The surface this nanobody covered had two neighbouring parts: a loop and helix edge lined with prolines and a tyrosine, and a set of strands displaying a tryptophan and two lysines. It belongs to a DNA-binding protein from Eubacteriales. All structures and binding effects here are computed predictions, not measurements.

Target sequence: MLSPLEIPLPVVQKLDELSELIKRHPQYIPVPELSRFLGVNPDGLRASMEHGQCPFGFPWQKSPNGYRSFKVPTVPFYLWYTQGGPFKWQAGKEKEDQL

Starting nanobody: QVQLAETGGGLVQPGGARTLSCAASESITSMISMGWYRQAPGKPRELVAEIFGSGFEEYGDSLKGRFTISRDNAANTVNLQMNNLAPEDTALYYCNADREVGGLFNDYWGQGTQVTVSS

In silico complex, binder last:
């Protein structure tokens, strides 16, 4: 019987990348680096935060008449990512709605 | 309350170089990030360069390579080296700092220092 805790090498490698990203950015993750880690367009990530559709980051408007900044707090992102955030948000909702 | 003081502005010949310095009243290591923004007359304020607590640097479009941001923790300053300046770089340059304390975000601005590149 295969252990459900055996982790395939590509997953281990991704978790190692995550660990290095967190070590470089213990408080806030810059959008360019996060976008590269997630494999998404950085403008799309910013747009998701702008429209309230990002579960781990938010826009911040510098004042007055200031530049729009985007904040991704490291600990909330880490918790979202490691606790199945992308998978649970999409897959779990579909399963619960069908029950 | 964080006070930021910019120095280093002035008149520069085209192709010239200049270093701007931003001194902070509190430790720059306590900031989420610090950076430089600029505003030319009639234009919105735009990012020039930003440096995060981790040392990660971000630059405005097409400014990387000509402009370099750095921190000097001993002097408690954030510096902007500007090279190969052109008339389009004429602007009021502002230092900015972001800080978070107990979930409360604040940003702070200096008064700005004028850089004028003569034609």
């Amino acid at each position: 019987m295969l252990s459900p805790l055996e982790i395939p090498l590509p997953v281990v490698q991704k978790l190692d990348e995550l660990s290095e990203l967190i070590k470089r950015h213990p408080q806030y993750i810059p959008v360019p680096e996060l976008s590269r880690f997630l494999g998404v367009n950085p403008d799309g990530l910013r747009a998701s935060m702008e429209h309230g559709q990002c579960p781990f980051g938010f826009p911040w408007q510098k004042s007055p008449n200031g530049y729009r900044s985007f904040k991704v707090p490291t600990v909330p992102f880490y918790l979202w990512y490691t606790q199945g955030g992308p998978f649970k948000w999409q897959a779990g909702k579909e399963k619960e709605d069908q029950l | 309350q964080v006070q930021l003081a910019e120095t280093g502005g002035g008149l520069v010949q085209p192709g010239g170089a200049r270093t701007l310095s931003c001194a902070a009243s509190e430790s720059i290591t306590s900031m989420i990030s610090m950076g430089w923004y600029r505003q030319a007359p009639g234009k919105p304020r735009e990012l020039v360069a930003e440096i995060f607590g981790s040392g990660f640097e971000e630059y405005g479009d097409s400014l990387k390579g000509r402009f370099t941001i750095s921190r000097d923790n001993a002097a408690n300053t954030v510096n902007l080296q500007m090279n190969n300046l052109a008339p389009e770089d004429t602007a009021l340059y502002y230092c900015n700092a972001d800080r978070e304390v107990g979930g409360l975000f604040n940003d702070y601005w200096g008064q700005g220092t004028q850089v004028t590149v003569s034609s």

Numbering runs sequentially along each chain rather than following an antibody scheme. Each round mutated the baseline, the best nanobody up to that point.

## Round 1: positions 54 and 107

S54→Q/D107→E appeared detrimental to predicted binding. In CDR2, S54 had hydrogen-bonded to the target's H25, while D107 in CDR3 lay against its K62. Both replacements were longer and may have fitted poorly, but the variant had no reliable pose to inspect.

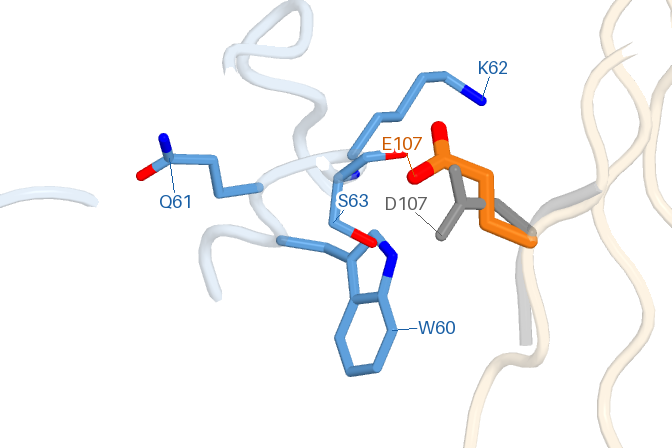
D107→E overlaid on the earlier pose near target W60, K62 and S63, with the old side chain gray, the new one orange and target residues blue. Only one of the repeated predictions is pictured each time, with dashes for its possible hydrogen bonds; the discussion ignores those that don't recur across predictions.

## Round 2: positions 98 and 105

The model suggested that D98→E/F105→L raised affinity, and both mutations entered the baseline. E98 kept the salt bridges to the target's K62 and K71, and L105 covered its Y28, W60 and K71 as phenylalanine had. The binder's D107 gained a hydrogen bond to target S63. Glutamate's extra reach may have suited the lysines, though neither mutation was tested alone.

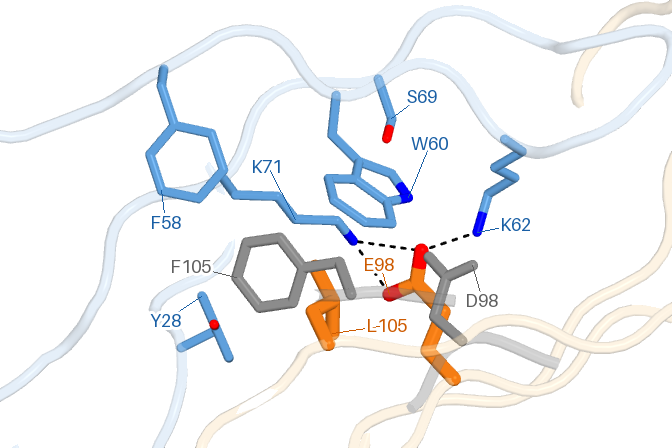
D98→E and F105→L beside target Y28, W60, K62 and K71.

## Round 3: positions 50 and 96

E50→T/N96→S made the nanobody a much poorer predicted binder, with no dependable pose. E50 had lacked a steady contact, but N96 had both touched and hydrogen-bonded to the target's K62. Serine may have been too short for that job, and losing an acid near the lysines could also have mattered.

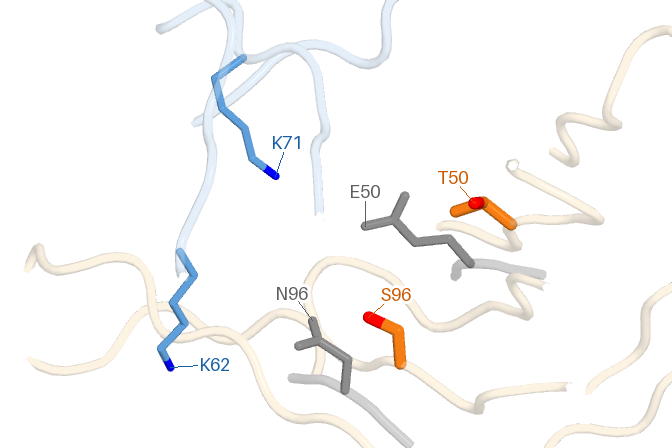
E50→T and N96→S near target K62 and K71.

## Round 4: positions 54, 98 and 105

Modelled engagement waned sharply with S54→T/E98→I/L105→N, and the binder's placement became uncertain. S54 had been resting against the target's R24. The likelier costs lay in CDR3, where isoleucine could not pair with lysines and asparagine offered the target's aromatic rings a polar partner.

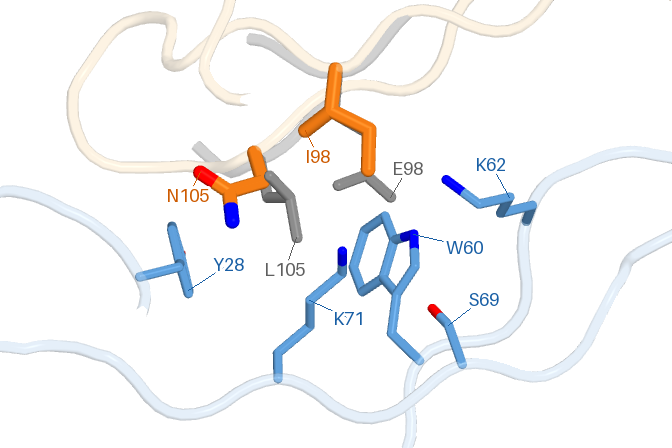
E98→I and L105→N overlaid on the earlier pose near target Y28, W60, K62 and K71.

## Round 5: positions 32, 96 and 107

I32→V/N96→Y/D107→E appeared highly detrimental to predicted binding. I32 in CDR1 had leaned on the target's Y28, while N96 and D107 flanked its K62. Enlarging both could have crowded that lysine, though no trustworthy pose emerged to confirm it.

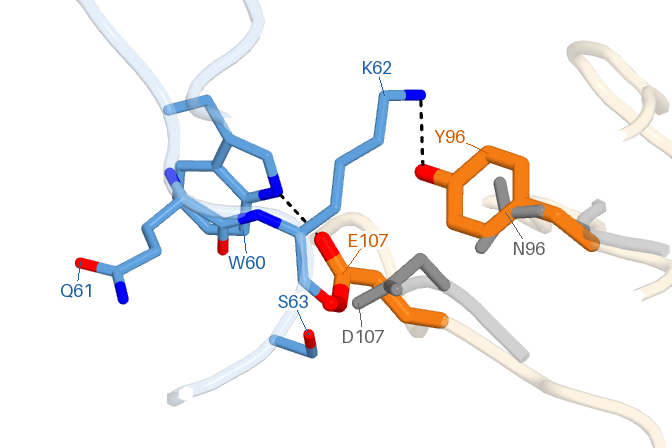
N96→Y and D107→E around target W60, K62 and S63.

## Round 6: positions 56 and 100

The model put affinity lower after F56→Y/E100→V. Tyrosine preserved the packing against the target's P30, P32 and E33, with no hydrogen bond to show for its hydroxyl. Valine still touched the target's Q27 and Y28 but gave up glutamate's hydrogen bonds to them. Either mutation could have been responsible.

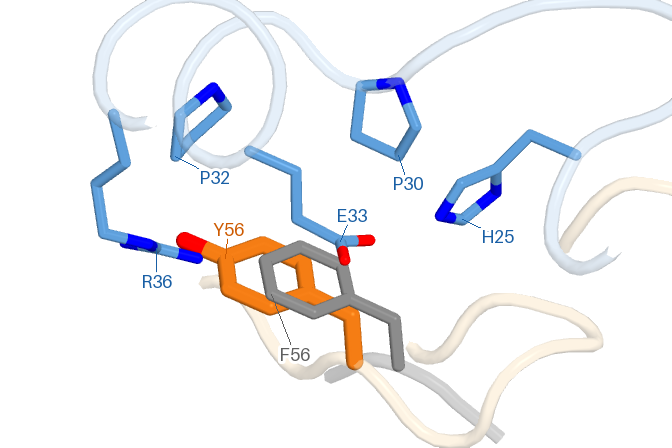
F56→Y beside target P30, P32 and E33.

## Round 7: positions 32 and 98

I32→T/E98→D yielded a far weaker predicted binder whose position could not be settled. Threonine offered less nonpolar surface to the target's Y28, and aspartate shortened the acid serving its K62 and K71, so both halves of the site may have suffered.

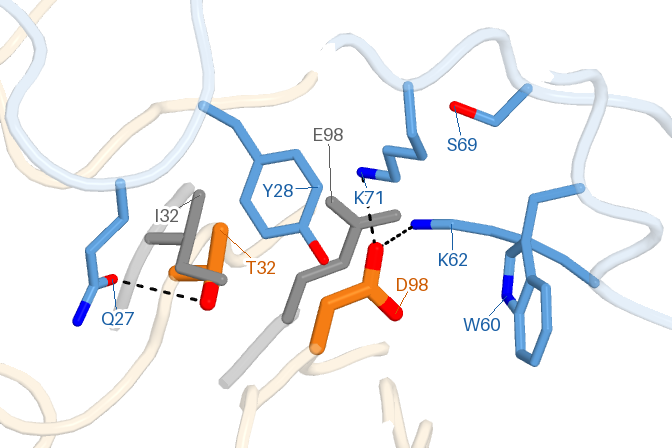
I32→T and E98→D near target Y28, K62 and K71.

## Round 8: positions 52 and 100

Predicted engagement intensified with F52→W/E100→S, which became the baseline. Phenylalanine had reached only the target's P30, whereas the broader tryptophan spanned Y28, I29 and P30. That coverage plausibly outweighed the hydrogen bonds lost at position 100, where serine merely grazed target Q27 and Y28.

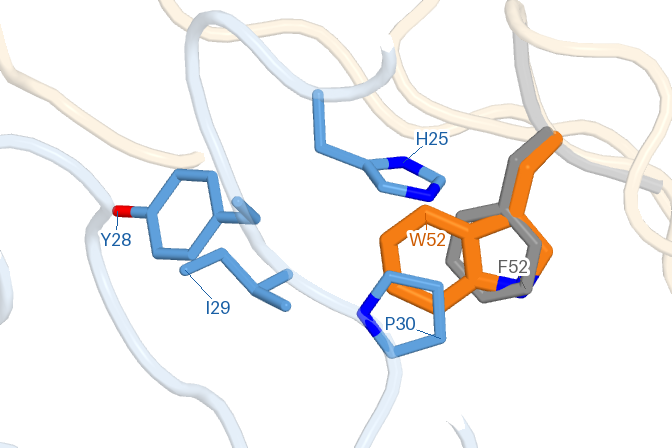
F52→W against target Y28, I29 and P30.

## Round 9: positions 33 and 54

S33→D/S54→D looked harmful to predicted binding. D33, where serine had made no lasting contact, formed salt bridges with the target's K62 and K71. D54 paired with its R24 and hydrogen-bonded to H25, but also sat close to the target's negative E33. Repulsion there, or the cost of stripping water from two new charges, may have outweighed the gains.

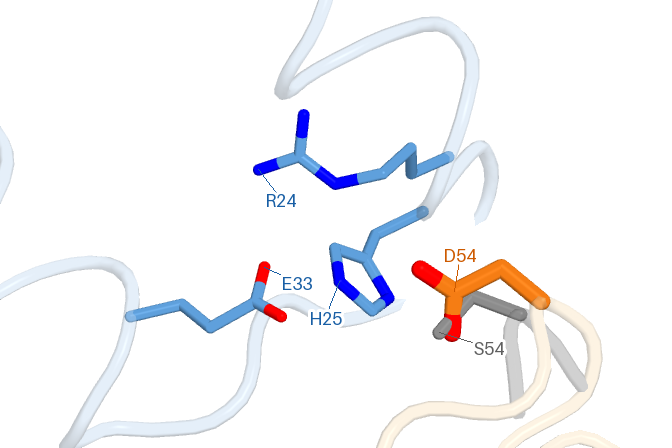
S54→D among target R24, H25 and E33.

## Round 10: positions 54, 98 and 105

The model left affinity far lower after S54→H/E98→D/L105→V and found no convincing pose. Histidine added bulk beside the target's R24, while both CDR3 side chains shrank, perhaps pulling back from its lysines and aromatic rings.

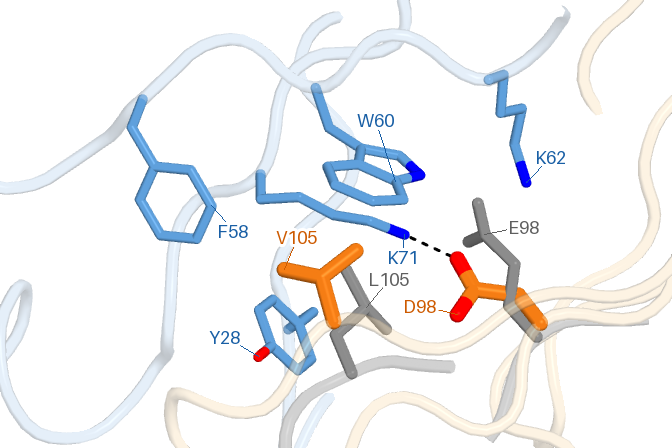
E98→D and L105→V near target Y28, W60, K62 and K71.

## Round 11: positions 100 and 104

S100→T/L104→T made a better predicted binder, and both were carried forward. T100 hydrogen-bonded to the target's Q27, which serine had only brushed. Position 104 had no steady contact before or after, so the new bond was the more visible explanation.

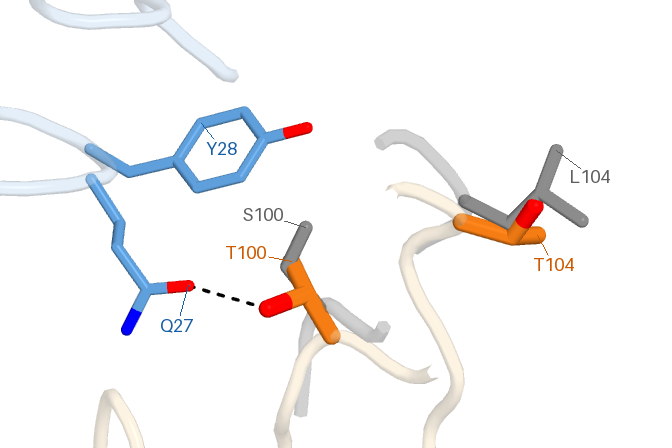
S100→T and L104→T with target Q27 and Y28.

## Round 12: positions 32 and 52

Computed engagement weakened with I32→L/W52→F. Leucine retained isoleucine's contacts with the target's Q27 and Y28, but phenylalanine lost Y28 and I29, keeping only P30. This supported the idea that the larger ring mattered.

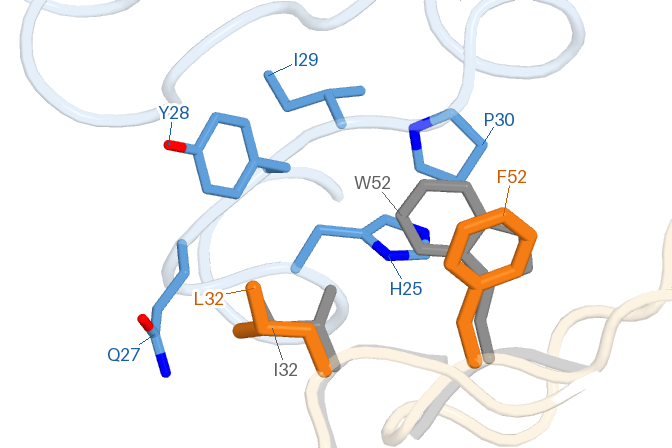
I32→L and W52→F along target Q27, Y28, I29 and P30.

## Round 13: positions 32, 56 and 105

I32→V/F56→Y/L105→Y appeared very damaging to predicted binding. Y105 kept leucine's packing and added a hydrogen bond to the target's K71. However, V32 lost target Q27, and Y56 traded P32 and E33 for H25. New polar contacts elsewhere evidently did not compensate, perhaps because the binder had shifted to a poorer fit.

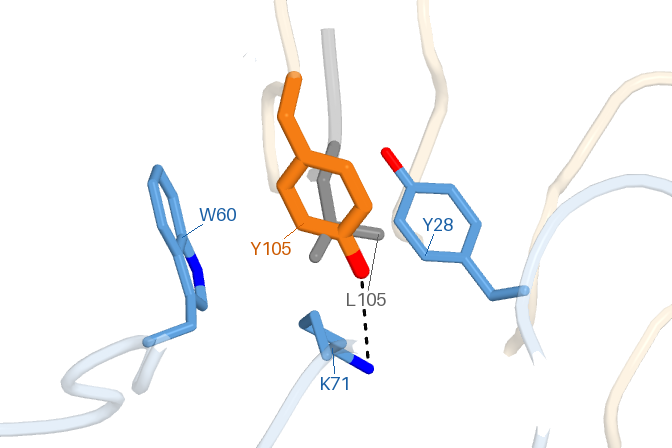
L105→Y beside target Y28, W60 and K71.

## Round 14: positions 32 and 54

The model suggested much lower affinity for I32→V/S54→R. Both residues kept their target partners, Q27 and Y28 for valine and R24 for arginine. Farther away, the binder's D107 and W109 lost packing on target W60 and P64, respectively. Placing arginine beside arginine may have been unfavorable, but the contacts did not clearly explain so large a drop.

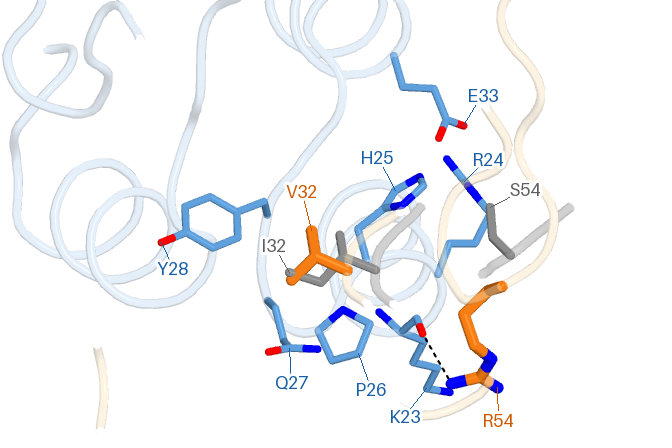
I32→V and S54→R near target R24, Q27 and Y28.

## Round 15: positions 52 and 98

W52→Q/E98→D produced a far poorer predicted binder. D98 still bridged the target's K62 and K71, but Q52 scarcely reached its Y28 and P30. The binder's E58 also lost target P32 and R46. Removing the ring seemed the likelier cause, as it loosened CDR2's hold.

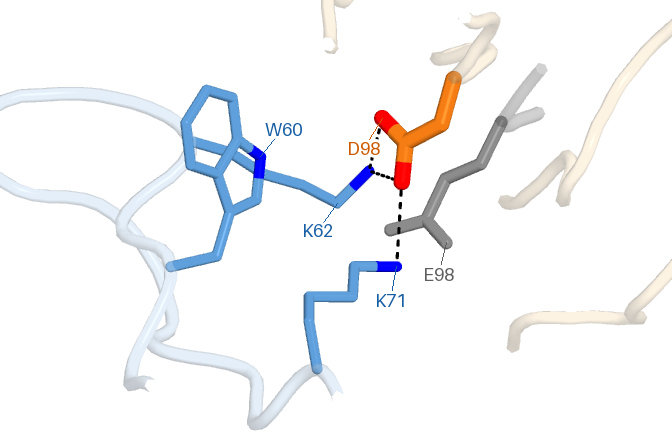
E98→D beside target W60, K62 and K71.

## Round 16: positions 52 and 96

Modelled engagement fell with W52→H/N96→E. Histidine covered only the target's P30, and E96 exchanged asparagine's hydrogen bond to K62 for a salt bridge. The binder's Y37 gained a hydrogen bond to that lysine, while its E58 and D107 each lost a polar contact. Added charge apparently could not make up for the losses.

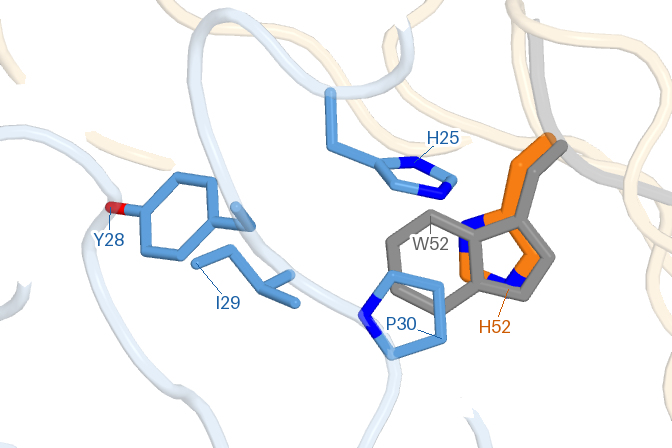
W52→H beside target Y28, I29 and P30.

## Round 17: positions 96 and 100

N96→W/T100→S appeared strongly detrimental to predicted binding. Tryptophan still touched the target's K62 but without the hydrogen bond, and serine lost the bond to its Q27. The binder's D107 also let go of the target's S63 backbone, possibly displaced by the bulky ring.

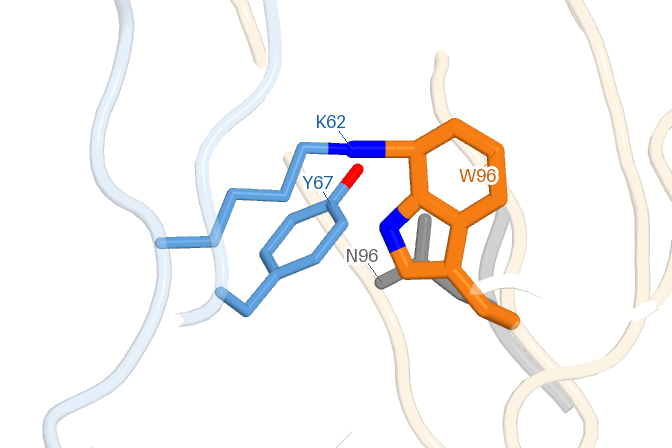
N96→W near target K62 and Y67.

## Round 18: positions 29, 33 and 58

The model put affinity higher after T29→N/S33→L/E58→D, and all three were kept. Position 29 stayed clear of the target, L33 skimmed its K62 and K71, and D58 lost the R46 salt bridge and most of the P32 contact. The binder's E98 gained packing on target W60, but framework residues R45 and W109 lost some of theirs. The contacts left this gain largely unexplained.

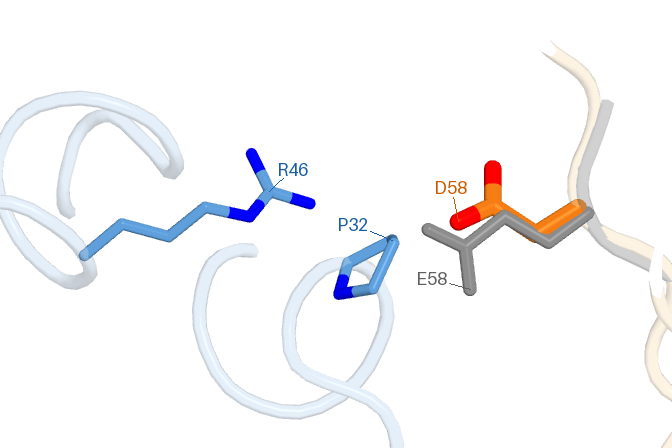
E58→D near target P32 and R46.

## The resulting design

Round 18 gave the best design overall, combining the mutations of rounds 2, 8, 11 and 18. It had a confidently modelled interface and was predicted to bind far better than the starting nanobody.

Final nanobody: QVQLAETGGGLVQPGGARTLSCAASESINSMILMGWYRQAPGKPRELVAEIWGSGFEDYGDSLKGRFTISRDNAANTVNLQMNNLAPEDTALYYCNAERTVGGTLNDYWGQGTQVTVSS

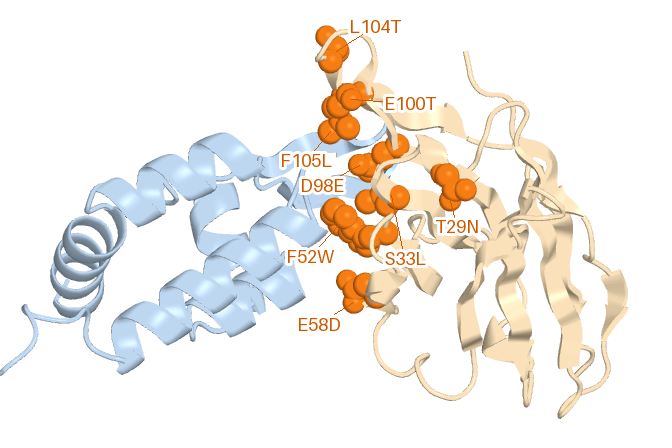
The final complex, with the target pale blue, the binder pale orange and side chains that differ from the start as orange spheres.

## What this target wants

Along the target's Q27–E33 stretch, the predictions favored broad nonpolar coverage from the binder's W52, F56 and I32, with T100 hydrogen-bonding to target Q27 and a small serine at 54 beside target R24.

On the strands, they favored the binder's E98 between target K62 and K71, a compact hydrogen-bonding N96 at K62, and L105 against Y28 and W60. The binder's D107 and W109 held target K62 and S63, while its framework residues Y37 and L47 rested on target Y67.

The predictions disfavored designs with smaller side chains at binder positions 32, 52 or 98, bulky rings at 96, a longer acid at 107, or larger or charged residues at 54. Extra salt bridges were no guarantee of improvement. Because mutations always came in groups, each of these preferences remains an inference.